Biochemist: The target is a VapC family toxin from a type II toxin-antitoxin system of Longimicrobium sp.: MPKPRIYLDTTIPSAFHTDRADPDMIERRATTRIWWDVAARSFELVVSDVVLQELSDGRPEQALLRLELVKNLRRLRSGPAELATALAYMRQKVMPGNPLADALHLAIASHQRCDVLVTWNYHHLANPNKLDRIKKLNAGMGLFLPRILTPKQLLEGG

The starting binder is a nanobody: QVQLVESGGGLVRPGGSLRLSCAASGSTSGIFSMGWYRQAPGKQRELVARIFSVGLINYADSVKGRFTISRDNAKNAVYLQMNSLKPEDTAVYYCNAISVGGGINDYWGQGTQVTVSS

This is the structural model for those sequences.
Amino acid sequence: MPKPRIYLDTTIPSAFHTDRADPDMIERRATTRIWWDVAARSFELVVSDVVLQELSDGRPEQALLRLELVKNLRRLRSGPAELATALAYMRQKVMPGNPLADALHLAIASHQRCDVLVTWNYHHLANPNKLDRIKKLNAGMGLFLPRILTPKQLLEGG
Amino acid sequence: QVQLVESGGGLVRPGGSLRLSCAASGSTSGIFSMGWYRQAPGKQRELVARIFSVGLINYADSVKGRFTISRDNAKNAVYLQMNSLKPEDTAVYYCNAISVGGGINDYWGQGTQVTVSS
Repeated sequence: MPKPRIYLDTTIPSAFHTDRADPDMIERRATTRIWWDVAARSFELVVSDVVLQELSDGRPEQALLRLELVKNLRRLRSGPAELATALAYMRQKVMPGNPLADALHLAIASHQRCDVLVTWNYHHLANPNKLDRIKKLNAGMGLFLPRILTPKQLLEGG
Repeated sequence: QVQLVESGGGLVRPGGSLRLSCAASGSTSGIFSMGWYRQAPGKQRELVARIFSVGLINYADSVKGRFTISRDNAKNAVYLQMNSLKPEDTAVYYCNAISVGGGINDYWGQGTQVTVSS
């Protein structure tokens, strides 16, 4: 049965296993873990080769925990079409600070027809002032546009 | 706790229609999703349709195009419109809710019988 497909960007496994002690990160971790438990039984969770590469960076023990979390999820592969789309996002300046990884997450989720891209990096990926430009870019390329939501938004419905 | 009350089941001829309703009461603010499962005699309980609080919907392949799930957030209710009913749709239909307040909890209704017979 086709469940809704949810693309996880790198912030999701990172938040799940964060050892940061500040109150905002503790709350984010707790929300991510609750969301994960319901999402795993409700949705088709997917990651990409870009997510796996990003999770491999950083402290080895943290990387192992984050990779273990996602090891059995379907891995979407990035190819020339996804890279071309990510570069188009960057040329049109729809993402502040020129973060290639964020552009690739959206490009892969769009090409692979994910229903939702879930992320804690909402302001970079789903800035309301830029969402209309992203919609126009995707429509011009004939691409599906996933909804971009945080785990909190997915739990609360909005 | 969440309590679920189903209604709308019954006997119908093949090709007919029924509308199931499920009303949730109690601690409903944490509901993540609501949906319908069914169980025919001698078979395992299977998902029919589920609607999530963000509006995503999942249908079983066997009912796609014939059944429509919808919700009324003001009433904390979900509905299953069942059209073009077939004998293989005969089952007890159960409402389910998943809540995420204070942990993850499944809640089930008592079930309502749907019988599709000549």

How does it sit?

Structural biologist: Every structure, gain, loss and tie here is computed, not measured. Numbering each chain sequentially, the binder's F32 in CDR1 nestles against target V38, S42, F43 and L155. CDR2 spans target residues from P4 to G157, while CDR3 lies along the helix carrying D37, V38 and R41.

Biochemist: Does I104->W give the target a stronger partner than the starting design, our initial reference?

Structural biologist: No, a much weaker one is predicted. I104 in CDR3 rests against target D37 and V38, whereas the variant has no reliable placement. Tryptophan may be too bulky beside this helix.

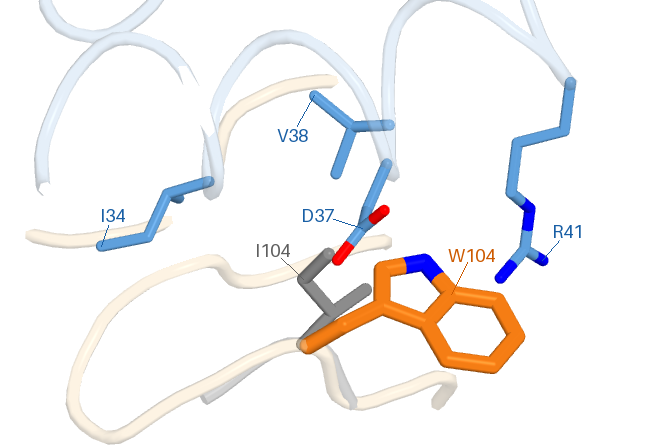
I104->W overlaid on the reference pose near target D37 and V38, with the old side chain gray, the new orange and target residues blue. These views use one predicted model apiece and draw its polar contacts as dashes; the text follows the consensus of the predictions, so the two can differ.

Biochemist: For binding, is V54->D an upgrade or a downgrade?

Structural biologist: A large predicted downgrade. V54 in CDR2 touches target L154 and G157, and its backbone hydrogen-bonds to target R147. With aspartate, no convincing complex emerges. Burying a charge probably costs more than the nearby arginine can repay.

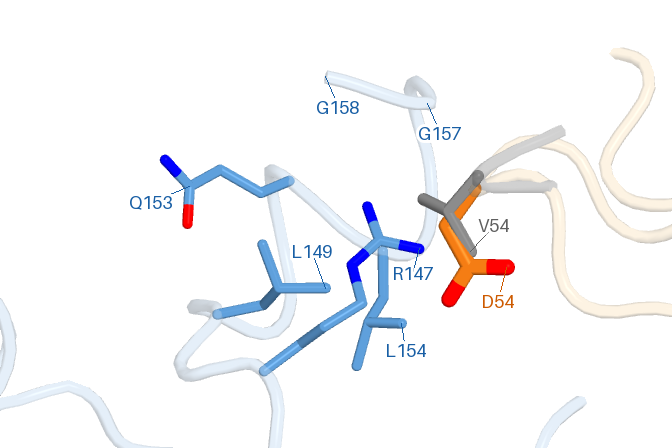
V54->D overlaid on the reference pose near target R147 and L154.

Biochemist: What does N58->E do to the strength of the complex?

Structural biologist: It is predicted to strengthen it. This CDR2 position shifts from target P4 to K3, while binder L56 loses contact with target F43. Glutamate may suit the lysine's positive charge, though no salt bridge appears. This variant becomes the reference.

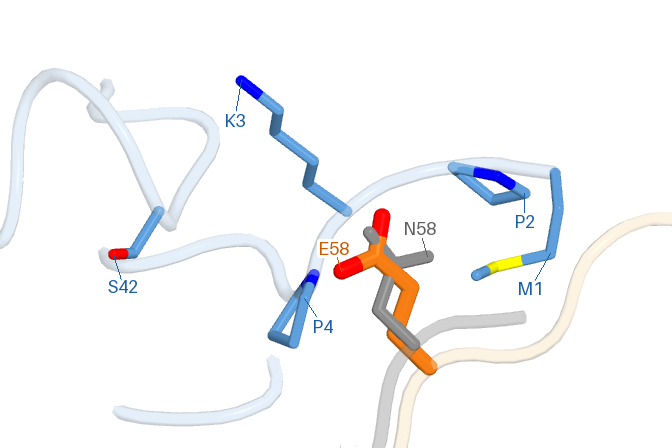
N58->E beside target K3 and P4.

Biochemist: Do F32->K, L56->S and Y59->D together bring a gain of affinity?

Structural biologist: No, predicted affinity falls sharply. F32 occupied its largely nonpolar patch; in CDR2, L56 met target P4 and V116, and Y59 grazed target M1. The variant finds no dependable position. Lost hydrophobic packing is plausible, but this trial cannot apportion blame.

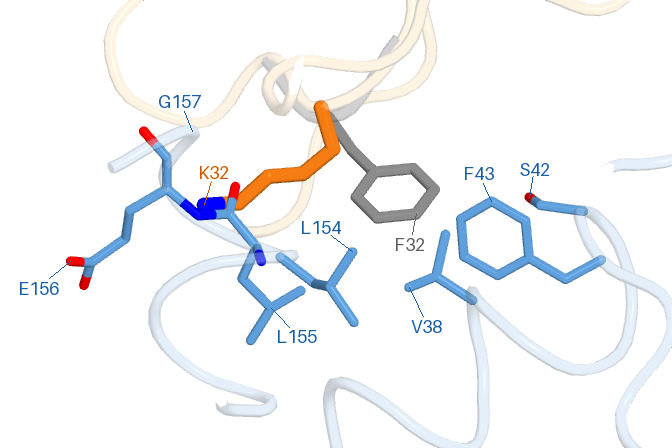
F32->K overlaid on the reference pose near target V38, F43 and L155.

Biochemist: How does I104->T compare with the reference?

Structural biologist: It probably outperforms it. Threonine keeps the contact with target V38 and hydrogen-bonds to target D37, which isoleucine only leaned against. Its methyl and hydroxyl seem suited to this partly greasy, partly charged spot. The replacement carries forward.

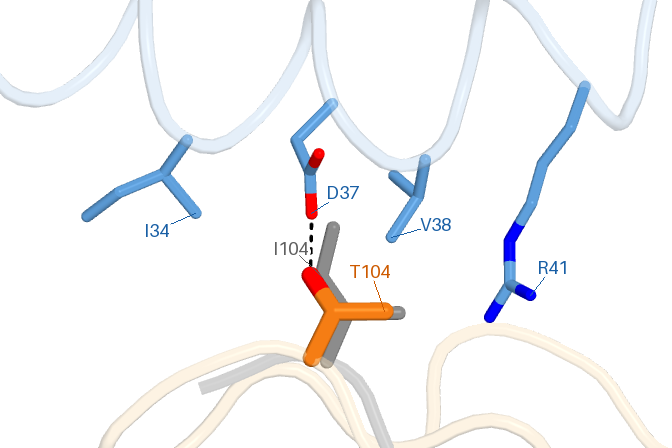
I104->T beside target D37 and V38.

Biochemist: Would V54->A, V100->S and G101->S make a stronger partner?

Structural biologist: No, a far weaker one is expected. V54 lay against target L154 and G157; in CDR3, V100 met target V38 and L155, while G101 had no lasting contact. The variant cannot be placed reliably. Shrinking both valines may remove useful packing, though no replacement is isolated.

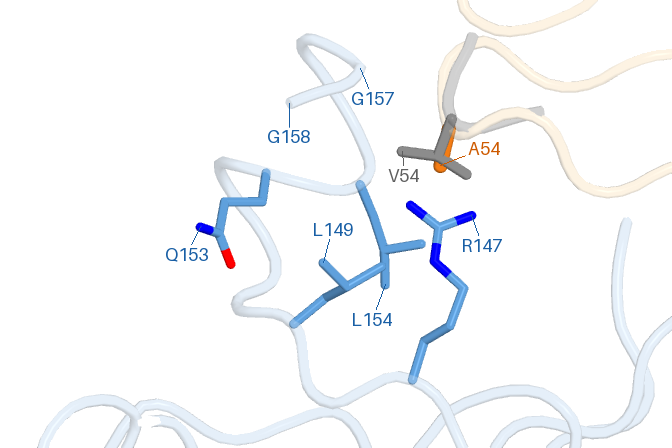
V54->A overlaid on the reference pose near target L154 and G157.

Biochemist: Is L56->R an upgrade or a downgrade?

Structural biologist: A steep downgrade in modelled binding. In the current reference, L56 touches target P4, F43 and V116. Arginine leaves the binding arrangement uncertain, perhaps because a long, charged side chain fits poorly among these nonpolar residues.

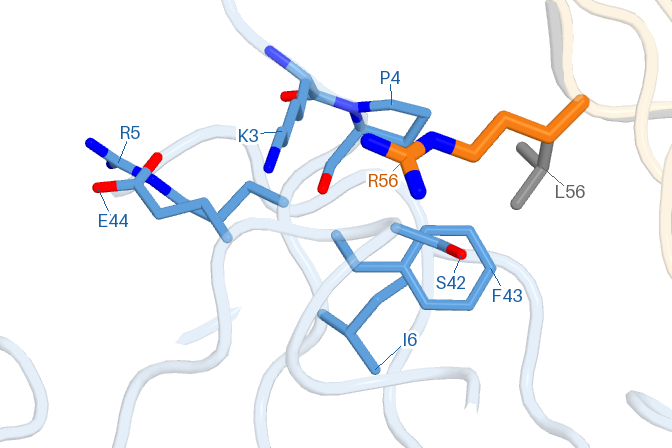
L56->R overlaid on the reference pose near target P4 and F43.

Biochemist: What does V54->W do to the complex?

Structural biologist: It greatly weakens it, by prediction. No trustworthy arrangement replaces valine's fit against target L154 and G157. Tryptophan is hydrophobic but much larger, so alongside the aspartate result, this suggests that both size and polarity matter here.

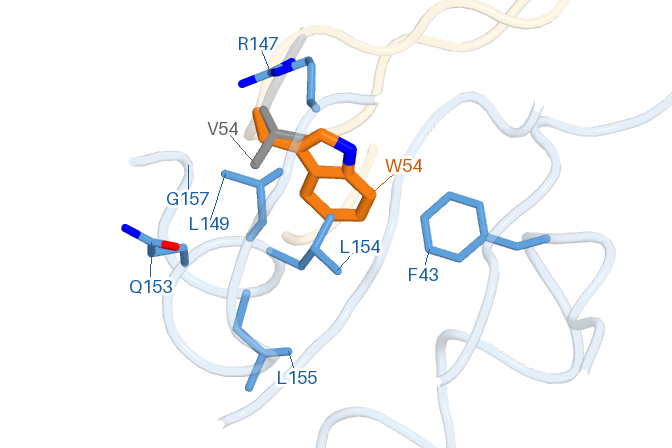
V54->W overlaid on the reference pose near target R147, L154 and G157.

Biochemist: Do S53->N, V100->T and N105->T raise affinity?

Structural biologist: Yes, computed affinity improves. In the reference, S53 of CDR2 hydrogen-bonds to the target backbone at L154; the longer asparagine bonds to it at L155 and touches G157. T100, shaped like valine, retains contact with target V38 and L155. Position 105 in CDR3 makes no persistent contact either way. Binder Y59 also gains a backbone-to-backbone hydrogen bond with target M1. The new contacts may explain the gain, but no single replacement can claim it. All three join the reference.

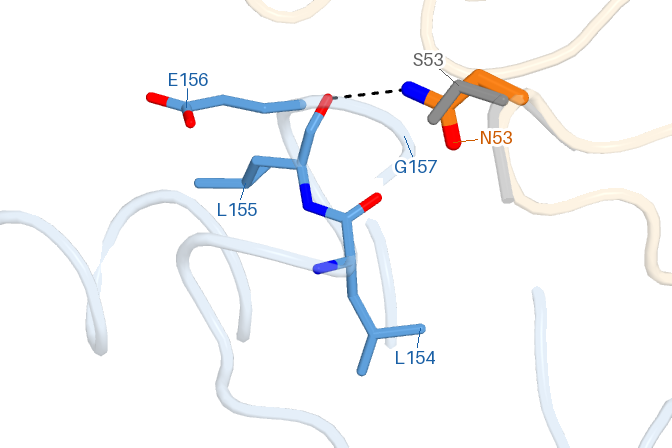
S53->N beside target L154, L155 and G157.

Biochemist: Evaluate D106->E against that reference.

Structural biologist: It probably underperforms. D106 in CDR3 forms a salt bridge with target R41, whereas glutamate holds no consistent contact. The charge is unchanged, so the extra methylene presumably misplaces the carboxylate.

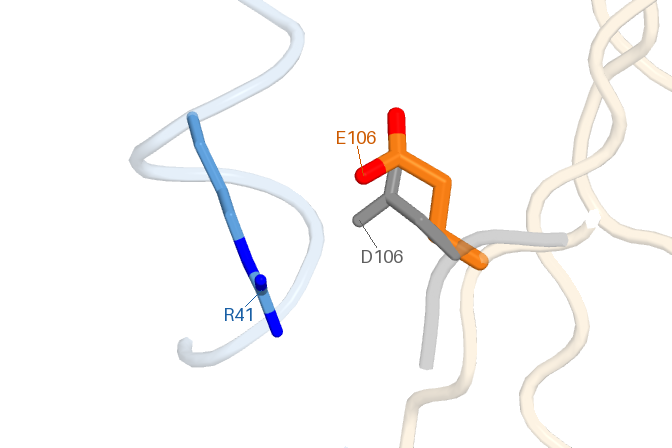
D106->E with target R41.

Biochemist: Do F32->L, I57->P and E58->Y give the target a stronger partner?

Structural biologist: No, a much weaker one in the predictions. F32 contacted target V38, F43 and L155, I57 in CDR2 brushed target P4, and E58 met target K3. The variant has no credible docking position. Altered packing, a proline-constrained backbone or the lost charge could each contribute.

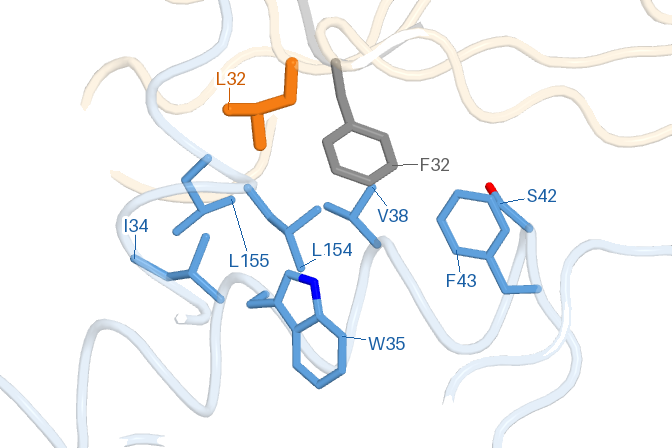
F32->L near target V38, F43 and L155.

Biochemist: Is F32->G an upgrade or a downgrade?

Structural biologist: A major predicted downgrade. Glycine removes the ring lying against target V38, F43 and L155, and the binder's placement becomes unreliable. It probably leaves a gap and may loosen CDR1.

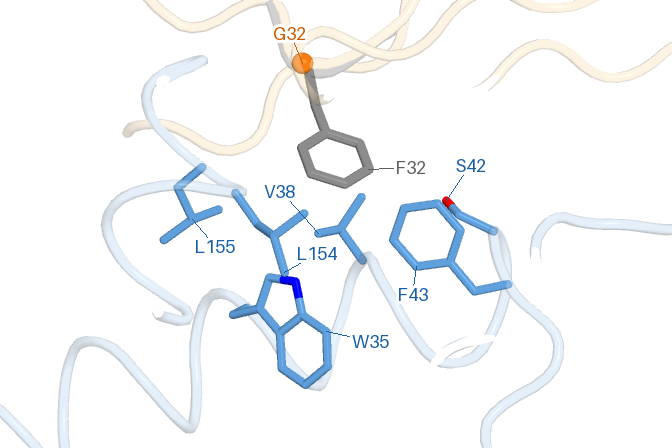
F32->G overlaid on the reference pose near target V38, F43 and L155.

Biochemist: What does F32->L alone do to the strength of the complex?

Structural biologist: It is expected to weaken it severely. Again, no well-defined complex emerges, so this replacement is damaging even without the changes at 57 and 58. Since leucine is also hydrophobic, the patch around target F43 seems to need phenylalanine's size or flat aromatic shape.

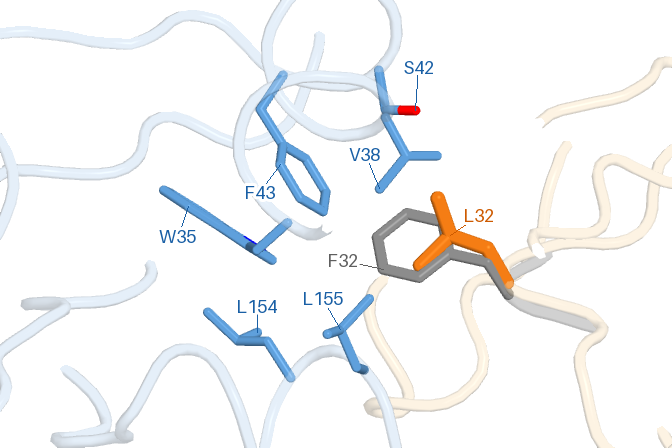
F32->L overlaid on the reference pose near target V38, F43 and L155.

Biochemist: Is T100->G a gain-of-affinity replacement?

Structural biologist: No, it greatly reduces predicted affinity. Threonine sits against target V38 and L155, while glycine only skims target I34 and V38. A small branched side chain, whether valine or threonine, apparently fills space that glycine cannot.

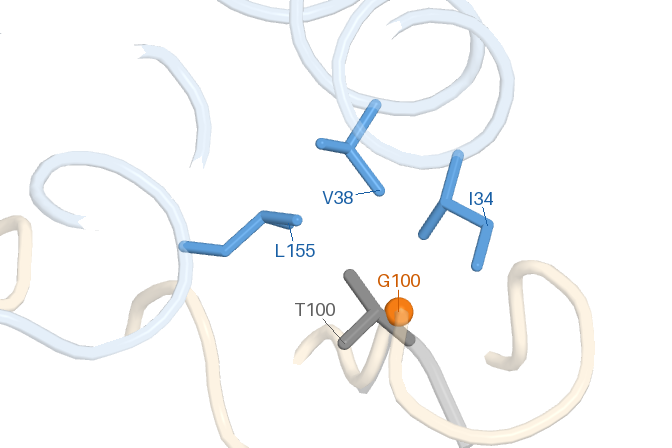
T100->G near target I34, V38 and L155.

Biochemist: How does Y59->I fare against the reference?

Structural biologist: It probably matches it, so the reference stays. The backbone hydrogen bond with target M1 gives way to a glancing contact, suggesting that neither this bond nor the tyrosine ring contributes much.

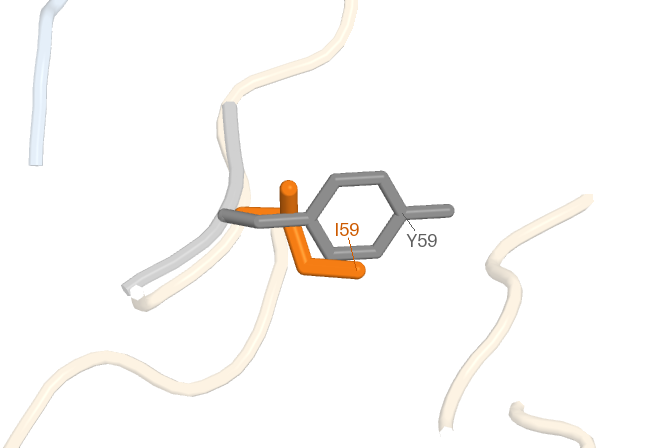
Y59->I, with no target residue close enough to draw.

Biochemist: Which design is best overall?

Structural biologist: The one carrying S53->N, N58->E, V100->T, I104->T and N105->T, which has a confidently modelled interface and is predicted to far surpass the start: QVQLVESGGGLVRPGGSLRLSCAASGSTSGIFSMGWYRQAPGKQRELVARIFNVGLIEYADSVKGRFTISRDNAKNAVYLQMNSLKPEDTAVYYCNAISTGGGTTDYWGQGTQVTVSS

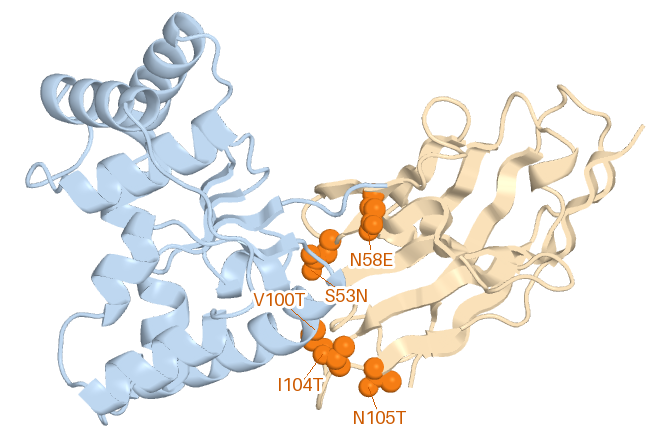
The whole final complex, with the target pale blue, the binder pale orange and side chains that differ from the start as orange spheres.

Biochemist: What does this target want from a binder?

Structural biologist: The predictions favor a closely fitted, mostly nonpolar core on the binder: phenylalanine at 32, compact valine at 54, leucine at 56, and valine or threonine at 100. Binder F52 also lies against target P4, S42 and F43, though no trial probes it.

Around that core, they favor matched polar groups: threonine at 104 for target D37, glutamate at 58 near target K3, and aspartate at 106 for target R41. Asparagine at 53 reaches the target backbone, but its support comes only from a combined trial.

They argue against charge at 54 or 56, tryptophan at 54 or 104, and glycine at 32 or 100. Even conservative replacements, leucine at 32 or glutamate at 106, cost predicted affinity, so shape and reach appear to matter as much as chemical class.